Design review of an antibody Fv against the Staufen DRBM domain

The target was a double-stranded RNA-binding (DRBM) domain of the maternal effect protein Staufen from Drosophila melanogaster. Its modelled binding site spanned an arginine-rich loop, neighboring strands, a short second loop and one face of a helix.

Target sequence: NPITKLIQLQQTRKEKEPIFELIAKNGNETARRREFVMEVSASGSTARGTGNSKKLAKRNAAQALFELLEA

Starting Fv: VH: EVQLVESGGGLVQPGGSLRLSCAASGFTVGDYWMNWVRQAPGKGLEWVGEIRDDLDDGTTHYAESVKGRFTISRDDSKNSLYLQMNSLKTEDTAVYYCARDDYEIDGGFYELLGFDPWGQGTTVTVSS VL: DIVMTQTPLSLSVTPGQPASISCKSSQSLVAFRGINALNWVLQKPGQSPQRLIYEASKRASGVPDRFSGSGSGTDFTLKISRVEAEDVGVYYCMQDATLVTFGQGTKLEIK

Predicted structure:
């Protein structure tokens, strides 16, 4: 779970917890092409993720920031 | 390799019920939106309904022609998709396919790639 | 529901010649980020449907580059630059903007 990994990374480094923010929601309940855009910030860096659900977008944002912070 | 295999088709009388199965291999069925699509003899393709991934709580939607009569479900422990068909009519006679909504994630971005794979289909005949 | 209309419904082509299939939707298929939610699907004789084109113009993996899709909004076209014997089958456009709807299909035959 990328969200858990990101939180654990911050705890291990004694940094502030990641902050998630929903930036956009496009598409209604019957839309097949929905887009949730989630932004996550931690340790002075930000990343975005998208998905067909808020949960998927959050996971993708966390994964993107995790990879950025480990680079 | 990703695969879908339908089963459970057969002959049934109008007003009857039948449950179709779709076994997935090579991917986890709960990670994707899954679809049922049917094709009446000599006719084109008709979408029947969808079940969304686990992150969207398995929400379902149906074509108007089957709403209230058909139910899509998923069993993650068997990596399988189901179509419960009730109150069957002769116009429900068709080959039934299951199909996966394919997607990719690139740098955090989600993109739908259309339906892939499709199963080989299972035939349902509703006749007196 | 979004209605998808294909023309022609039947097409007979000499091998090596081009083919063109039109698909029109009753409503715009433009989704977020300007994406056209239009797919092309091929069903060869005796086979299950298979993916050809997604997002109006993007070829699926393994699809030969003689297949191309174009169009936006409500008007879409599938072109085959040089038809081969293996291209025989029924071609469907499929919208995935709001629920899913197929066109009637276009049967491609070799003359």
């Amino acid at each position: 779970n990328p969200i858990t990994k990101l939180i654990q990374l911050q705890q291990t480094r004694k940094e502030k917890e990641p902050i998630f923010e929903l930036i956009a929601k496009n598409g209604n309940e019957t839309a097949r092409r929905r887009e949730f855009v989630m932004e996550v910030s931690a340790s002075g860096s930000t990343a975005r993720g998208t998905g067909n659900s808020k949960k998927l977008a959050k996971r993708n944002a966390a994964q993107a920031l995790f990879e950025l912070l480990e680079a | 390799e990703v695969q879908l295999v339908e089963s459970g088709g057969g002959l049934v009388q109008p007003g009857g019920s039948l449950r179709l199965s779709c076994a997935a291999s090579g991917f986890t069925v709960g990670d994707y939106w899954m679809n049922w699509v049917r094709q009446a003899p000599g006719k084109g393709l008709e979408w029947v309904g969808e079940i969304r991934d686990d992150l969207d709580d398995g929400t379902t939607h149906y074509a108007e022609s089957v709403k209230g009569r058909f139910t899509i479900s998923r069993d993650d422990s068997k990596n399988s998709l189901y179509l419960q068909m009730n109150s069957l009519k002769t116009e429900d006679t068709a080959v039934y396919y299951c199909a996966r909504d394919d997607y990719e994630i690139d740098g955090g971005f989600y993109e739908l790639l259309g339906f892939d794979p499709w199963g080989q289909g299972t035939t349902v005949t509703v006749s007196s | 529901d979004i209605v998808m209309t294909q023309t022609p419904l039947s097409l007979s082509v000499t091998p090596g010649q081009p083919a063109s299939i039109s698909c029109k939707s009753s409503q715009s298929l433009v989704a977020f980020r300007g994406i056209n939610a239009l797919n092309w699907v091929l069903q060869k004789p005796g086979q299950s449907p298979q993916r050809l084109i997604y997002e109006a113009s993007k070829r699926a993996s393994g699809v030969p580059d003689r297949f191309s899709g174009s169009g936006s909004g409500t008007d879409f076209t599938l072109k085959i630059s040089r038809v081969e014997a293996e291209d025989v089958g029924v071609y469907y456009c499929m919208q995935d903007a709001t629920l899913v709807t197929f066109g009637q299909g276009t049967k491609l035959e070799i003359k």

Binder residues carry H: for the heavy chain or L: for the light chain, and target residues have no prefix. Numbering is sequential along each chain and follows no antibody scheme. All structures were predicted, and each effect came from comparing computed interfaces, with nothing measured.

In the starting model, both chains surrounded the target loop from Glu29 to Arg34, while CDR-H2 and CDR-H3 reached the stretch from Thr50 to Asn60. Each round modified the best design so far, called the template.

Round 1. Predicted binding after H:p.Asp57Tyr, H:p.Asp101Gln and H:p.Gly108Met was worse than that of the template. H:Asp57 and H:Asp101 had formed salt bridges with Lys55 and Arg32, respectively, and H:Gly108 had paired its backbone with that of Thr50. The variant could not be placed reliably on the target, leaving its contacts and the responsible substitution unknown. The starting design remained the template.

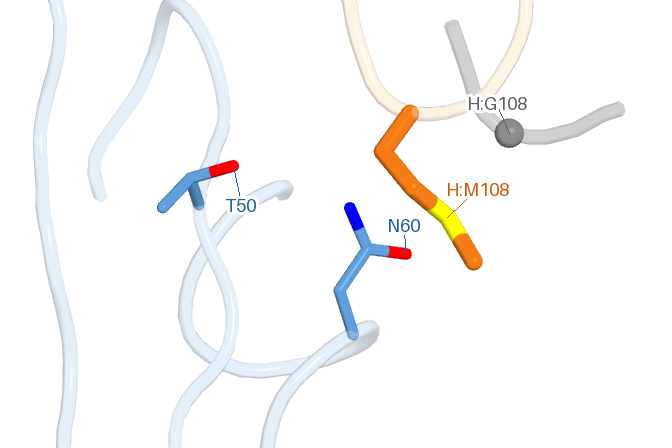
H:p.Gly108Met beside target Thr50 and Asn60, with the old binder laid onto the new pose (old residue gray, new residue orange, target residues blue). In every panel, a dashed line is a polar contact in that particular model; the text follows the consensus of the predictions, so the two can differ.

Round 2. With L:p.Ala97Leu, the binder was expected to bind more tightly. This CDR-L3 position kept its backbone hydrogen bond to Arg32, and the longer side chain now rested against Arg33. Arginine has a hydrocarbon stem suited to such packing, which probably outweighed the packing lost elsewhere at Arg32 and Glu29. The substitution was carried forward.

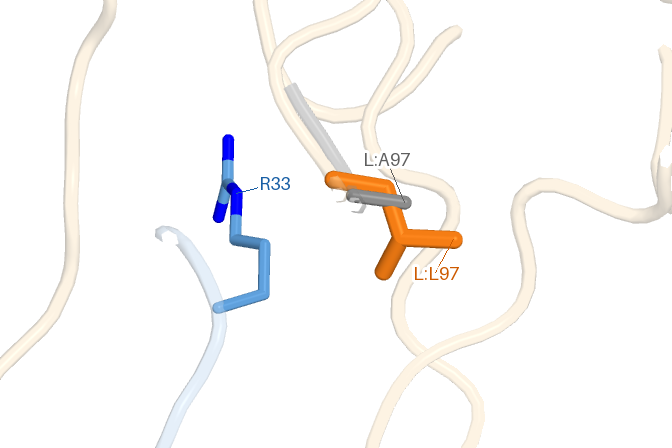
L:p.Ala97Leu beside target Arg33.

Round 3. L:p.Glu55Val: no appreciable change in predicted binding. The CDR-L2 glutamate had formed a salt bridge with Arg33, which valine only grazed. That charge pair appeared dispensable, perhaps because Arg33 had another acidic partner in L:Asp96. The template was kept.

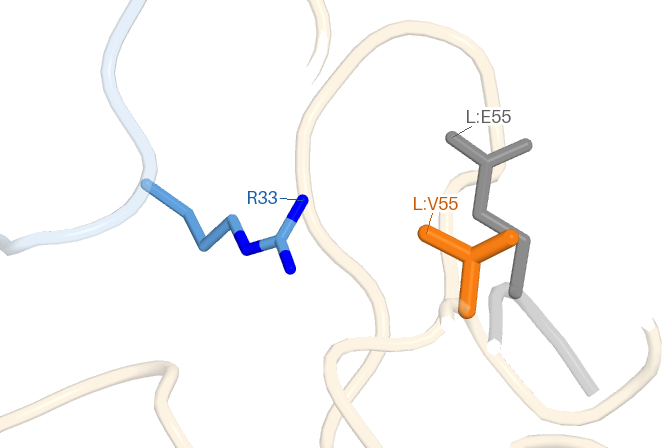
L:p.Glu55Val beside target Arg33.

Round 4. L:p.Phe32Asp versus the template in predicted binding: advantage to the template. The CDR-L1 phenylalanine had lain across Asn26, Arg33, Arg34 and Glu35. Aspartate hydrogen-bonded to Asn26 but left the arginines and brought a negative charge close to Glu35, while L:Leu97 lost its packing against Arg33. Repulsion and reduced nonpolar contact were plausible causes. The substitution was dropped.

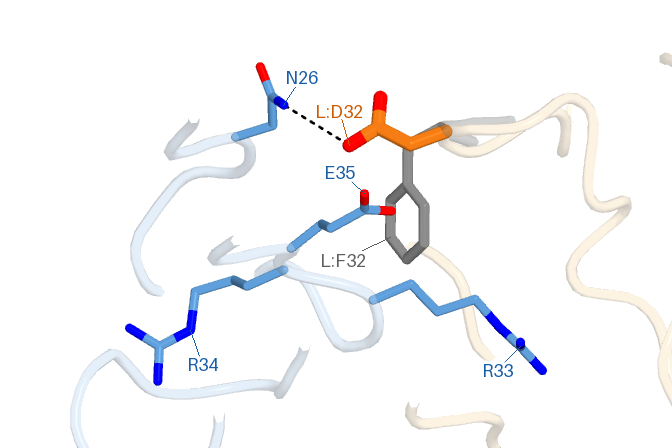
L:p.Phe32Asp among target Asn26, Arg33, Arg34 and Glu35.

Round 5. The H:p.Leu55Trp variant was modelled as binding the target more strongly than the template did. Like leucine, this CDR-H2 tryptophan lay against the helix at Lys55, Leu56 and Arg59, and its backbone added a hydrogen bond to Ser53. The broad indole ring probably covered Leu56 and the stems of its basic neighbors more fully. This variant became the template.

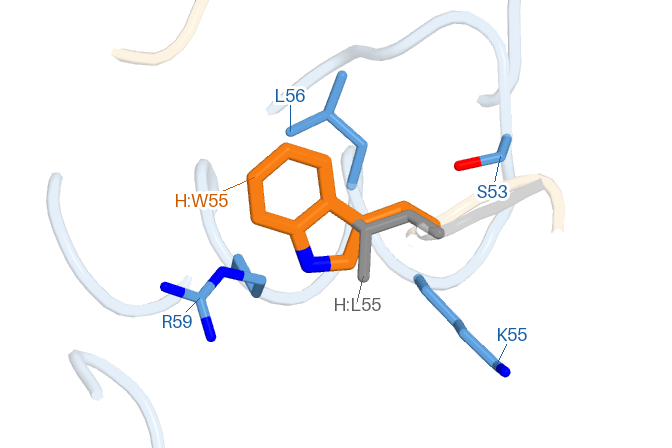
H:p.Leu55Trp with target Ser53, Lys55, Leu56 and Arg59.

Round 6. Predicted affinity for the H:p.Asp54Glu variant stayed about the same. Neither acid made a persistent target contact from this CDR-H2 position, consistent with little effect from lengthening the side chain at constant charge. Nearby, packing against Thr50 passed from H:Phe109 to H:Tyr110. The template was unchanged.

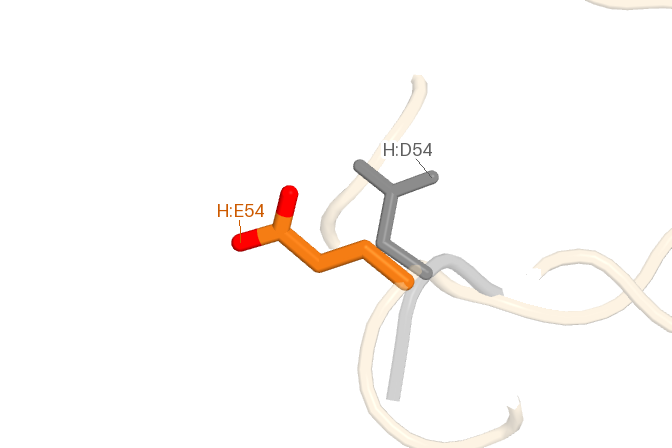
H:p.Asp54Glu, with no target residue close enough to be drawn.

Round 7. After H:p.Asp53Ser, L:p.Phe32Tyr and L:p.Leu97Val, computed binding was worse than the template's. Serine gave up a marginal approach to Asn52 and Leu56, and tyrosine kept the phenylalanine's contacts except Asn26. Valine made backbone hydrogen bonds to Arg32 and Arg33 but no longer packed against the latter. That may have undone the gain of round 2, although no substitution was isolated. None was kept.

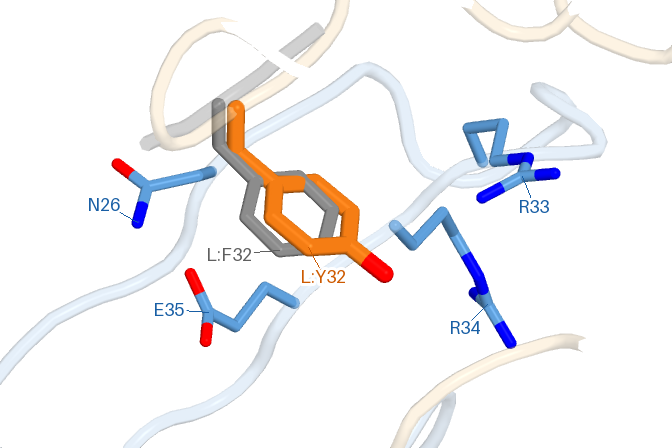
L:p.Phe32Tyr among target Asn26, Arg33, Arg34 and Glu35.

Round 8. With L:p.Phe32His, L:p.Arg33Asn and L:p.Val100Leu, the binder was expected to bind less tightly. Histidine retained only the packing against Asn26, and asparagine could not replace the salt bridge from L:Arg33 to Glu35. Leucine touched Arg32 as valine had. The contacts suggested that CDR-L1 had loosened its hold around Glu35, without singling out a substitution. The template stood.

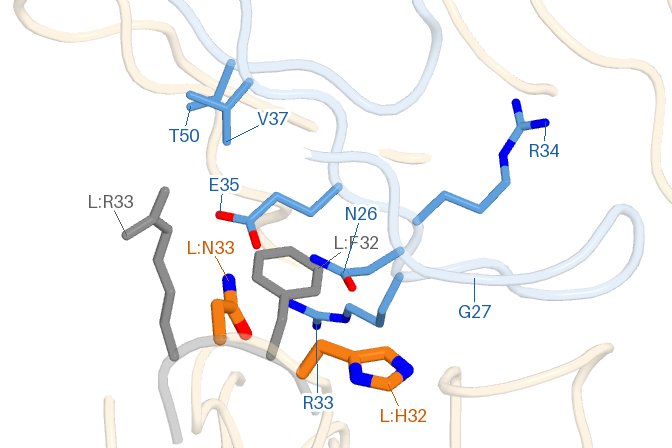
L:p.Phe32His and L:p.Arg33Asn with target residues including Asn26, Arg33, Arg34 and Glu35.

Round 9. H:p.Asp54Glu, H:p.Leu112Trp and H:p.Leu113Tyr: a far better binder by prediction. H:Glu54 gained a backbone hydrogen bond to Lys55. In CDR-H3, tryptophan took over leucine's packing against Arg33, while H:Tyr113, like its predecessor, had no lasting target contact. The loop's other contacts shifted: H:Gly108 bonded to the Asn52 backbone and H:Phe109 reached Glu35, while H:Ile105 left Asn60. Since the glutamate alone had been neutral in round 6, the aromatic residues may have helped by covering Arg33 or reshaping the loop, but their shares were unresolved. All three substitutions entered the template.

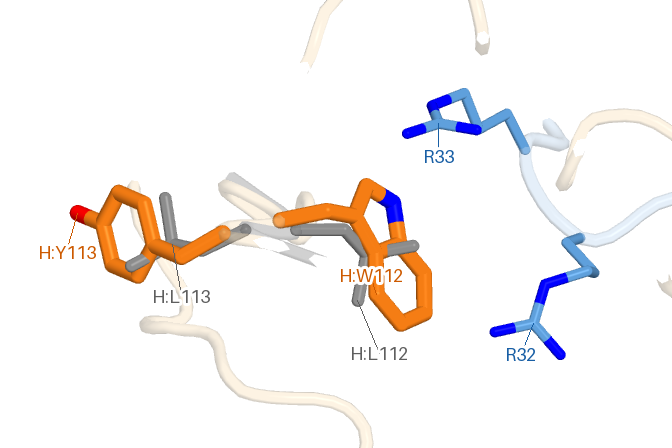
H:p.Leu112Trp and H:p.Leu113Tyr with target Arg32 and Arg33, the old binder laid onto the new pose.

Round 10. Predicted affinity for the variant with H:p.Trp55Ala, H:p.Phe109Asn and H:p.Trp112Leu went down sharply. Alanine still met Lys55 and Leu56 but fell short of Arg59. Asparagine merely brushed Thr50, whereas phenylalanine had covered Glu35, Thr50, Gly51 and Asn52. Leucine stayed against Arg33. The combined loss of aromatic surface was the likely cause, and a new salt bridge from H:Glu54 to Arg59 did not compensate. The variant was discarded.

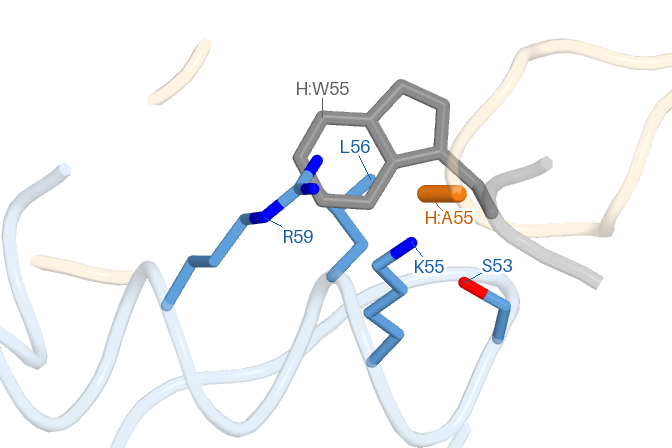
H:p.Trp55Ala with target Ser53, Lys55, Leu56 and Arg59.

Round 11. Modelled binding after H:p.Gly107His was on par with that of the template. This CDR-H3 position hydrogen-bonded to Asn60 through its backbone, which histidine did as well. The added ring found no target partner, and glycine was retained.

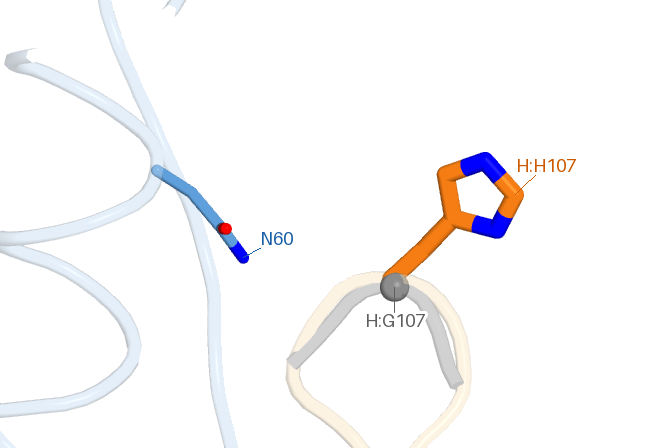
H:p.Gly107His beside target Asn60.

Round 12. With H:p.Tyr110Gln, the binder was expected to bind far less tightly. The CDR-H3 tyrosine had rested on Asn52 and Leu56. Glutamine instead touched Gly51 and made hydrogen bonds with Thr50 and Asn52, while CDR-H2 lost hydrogen bonds to Glu29, Ala31 and Lys55. New polar contacts apparently could not replace a rigid ring against Leu56, which may also have steadied the wider interface. Tyrosine stayed.

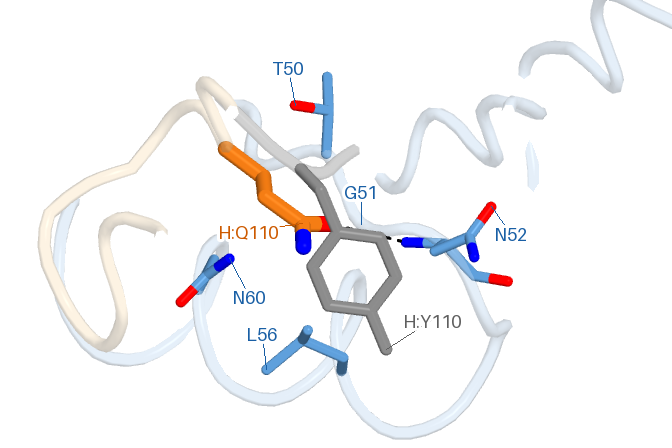
H:p.Tyr110Gln with target Thr50, Gly51, Asn52, Leu56 and Asn60, the old binder laid onto the new pose.

Round 13. L:p.Phe32Leu: essentially no change in computed binding. In this template the phenylalanine packed only against Glu35, and leucine settled against Arg34 instead. Together with round 4, this suggested that nonpolar bulk suited the position and need not be aromatic. The substitution was not adopted.

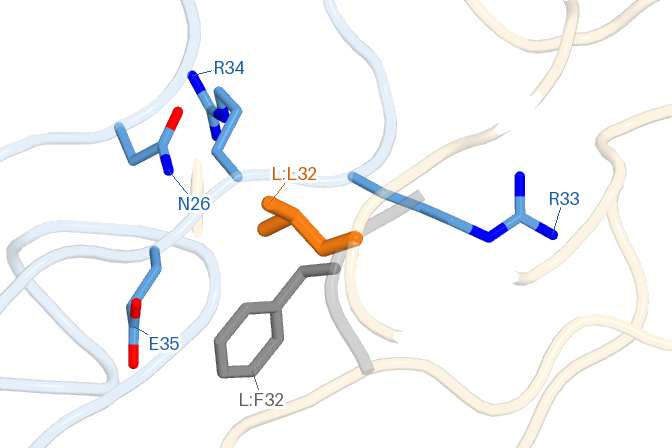
L:p.Phe32Leu among target Asn26, Arg33, Arg34 and Glu35.

Round 14. H:p.Trp55Leu, H:p.Phe109Tyr and L:p.Thr98Ser versus the template in predicted binding: a large advantage to the template. Leucine kept Leu56 and the backbone bond to Ser53 but lost Lys55 and Arg59. Tyrosine added hydrogen bonds to Glu35 and Thr50 while losing packing against Glu35, and serine exchanged packing for a hydrogen bond at Thr30. Reversing round 5 probably contributed, though the other substitutions could have shared the cost. None was carried forward.

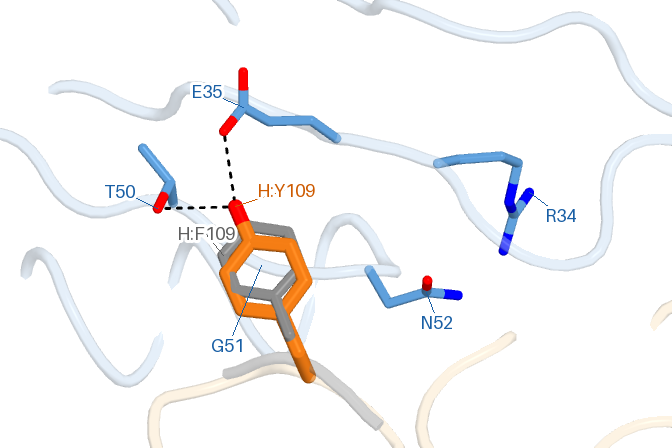
H:p.Phe109Tyr with target Arg34, Glu35, Thr50, Gly51 and Asn52.

Round 15. The H:p.Phe115Glu variant was predicted to bind the target less strongly than the template did. The phenylalanine had only skimmed Arg32, and glutamate made no stable target contact, so direct contacts explained little. A charge at the base of CDR-H3 may have disturbed packing between the chains, consistent with light-chain contacts being lost at Arg33 and Glu35. Phenylalanine was kept.

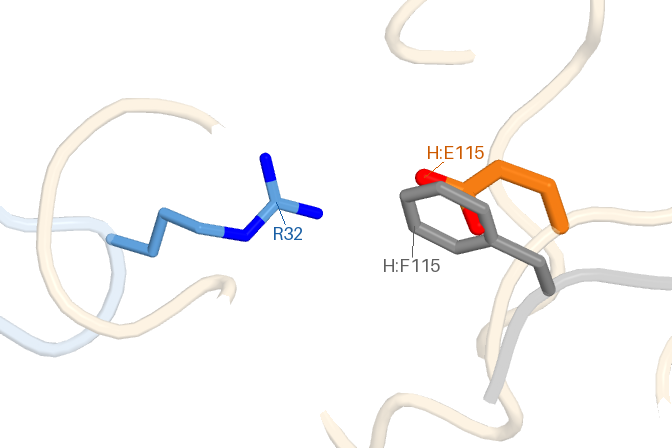
H:p.Phe115Glu near target Arg32.

Round 16. Predicted affinity for the variant with H:p.Glu54Asp, H:p.Asp101Gln and L:p.Ala31Glu stayed roughly level. Aspartate preserved the backbone bond to Lys55, and glutamine replaced a salt bridge to Arg32 with a hydrogen bond. In CDR-L1, glutamate kept alanine's packing against Arg33 and added a salt bridge to it. The effects may have cancelled, or each may have been small. The template was unchanged.

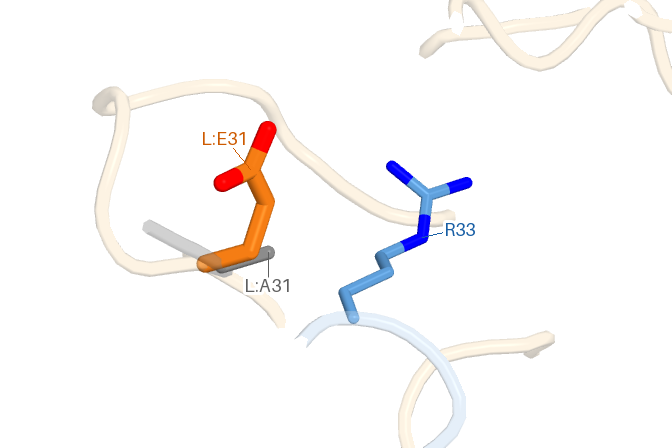
L:p.Ala31Glu beside target Arg33.

Round 17. Computed binding after L:p.Asp96Trp was comparable to the template's. The CDR-L3 aspartate had made backbone hydrogen bonds to Arg32 and Arg33 and a salt bridge with Arg33, but tryptophan preserved only its packing against Arg32. Heavy-chain contacts gained at Arg32, Ser53 and Lys55 may have offset the losses, though the tie was not clearly explained. Aspartate remained.

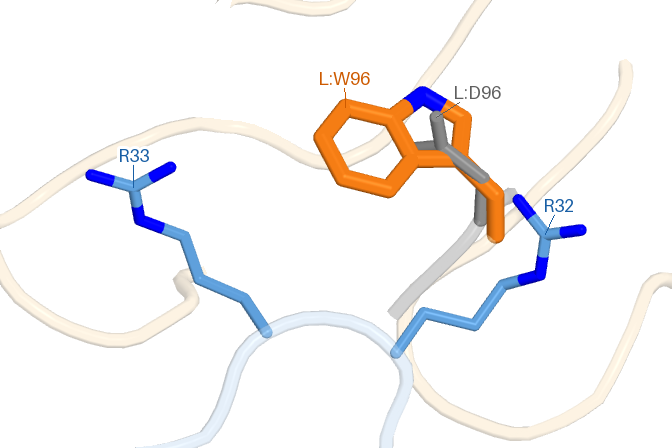
L:p.Asp96Trp beside target Arg32 and Arg33.

Round 18. With H:p.Trp112Gln, L:p.Phe32Gln and L:p.Asp96Glu, the binder was expected to bind much less tightly. The original rings had lain against Arg33 and Glu35, respectively, and the aspartate had engaged Arg32 and Arg33. No trustworthy arrangement of the new complex emerged, so lost nonpolar packing was only a possible explanation. The variant was set aside.

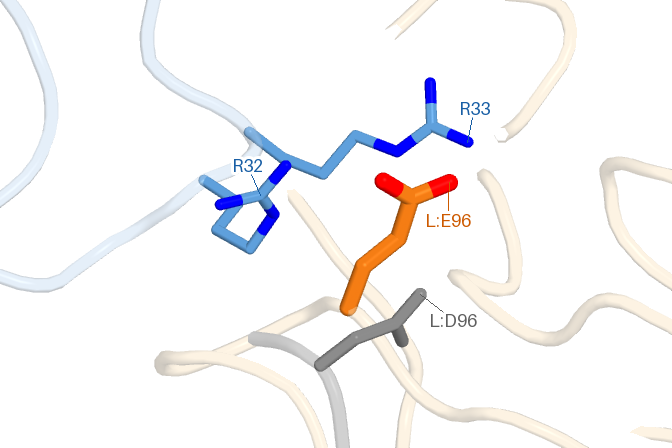
L:p.Asp96Glu beside target Arg32 and Arg33.

The best design overall came from round 9 and carried H:p.Asp54Glu, H:p.Leu55Trp, H:p.Leu112Trp, H:p.Leu113Tyr and L:p.Ala97Leu. Its interface was modelled with confidence, and its predicted binding was far better than that of the starting Fv.

Final Fv: VH: EVQLVESGGGLVQPGGSLRLSCAASGFTVGDYWMNWVRQAPGKGLEWVGEIRDEWDDGTTHYAESVKGRFTISRDDSKNSLYLQMNSLKTEDTAVYYCARDDYEIDGGFYEWYGFDPWGQGTTVTVSS VL: DIVMTQTPLSLSVTPGQPASISCKSSQSLVAFRGINALNWVLQKPGQSPQRLIYEASKRASGVPDRFSGSGSGTDFTLKISRVEAEDVGVYYCMQDLTLVTFGQGTKLEIK

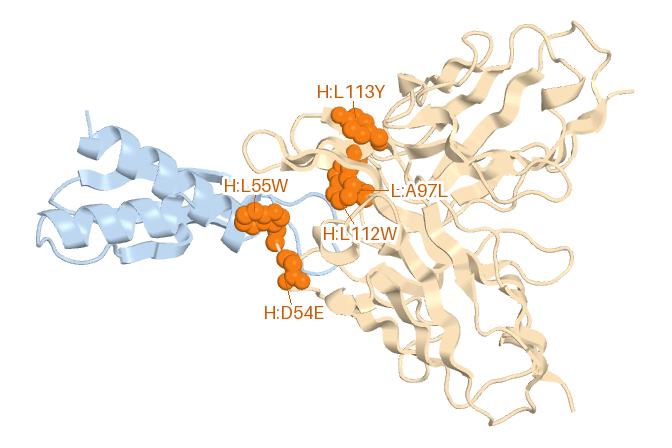
The whole final complex, with the target pale blue, the binder pale orange and the side chains that differ from the start as orange spheres.

Although the site was rich in basic residues, the predictions chiefly favored large nonpolar and aromatic side chains. Single substitutions supported H:Trp55 on the helix, H:Tyr110 against Asn52 and Leu56, L:Leu97 beside the arginine loop, and H:Phe115 at the base of CDR-H3. Support for H:Phe109 over the strands, H:Trp112 against Arg33 and the adjacent H:Tyr113 came only from combined changes. Leucine served about as well as L:Phe32.

The favored model also paired H:Glu50 and H:Asp101 with Arg32, H:Asp56 with Arg34, and H:Asp57 with Lys55. None of these acids was tested alone, and the salt bridges from L:Glu55 and L:Asp96 to Arg33 were each expendable. Overall, the predictions favored preserving broad packing, keeping acids out of the positions held by L:Phe32 and H:Phe115, and avoiding smaller or polar replacements for the heavy-chain rings at the interface, even where these offered new hydrogen bonds.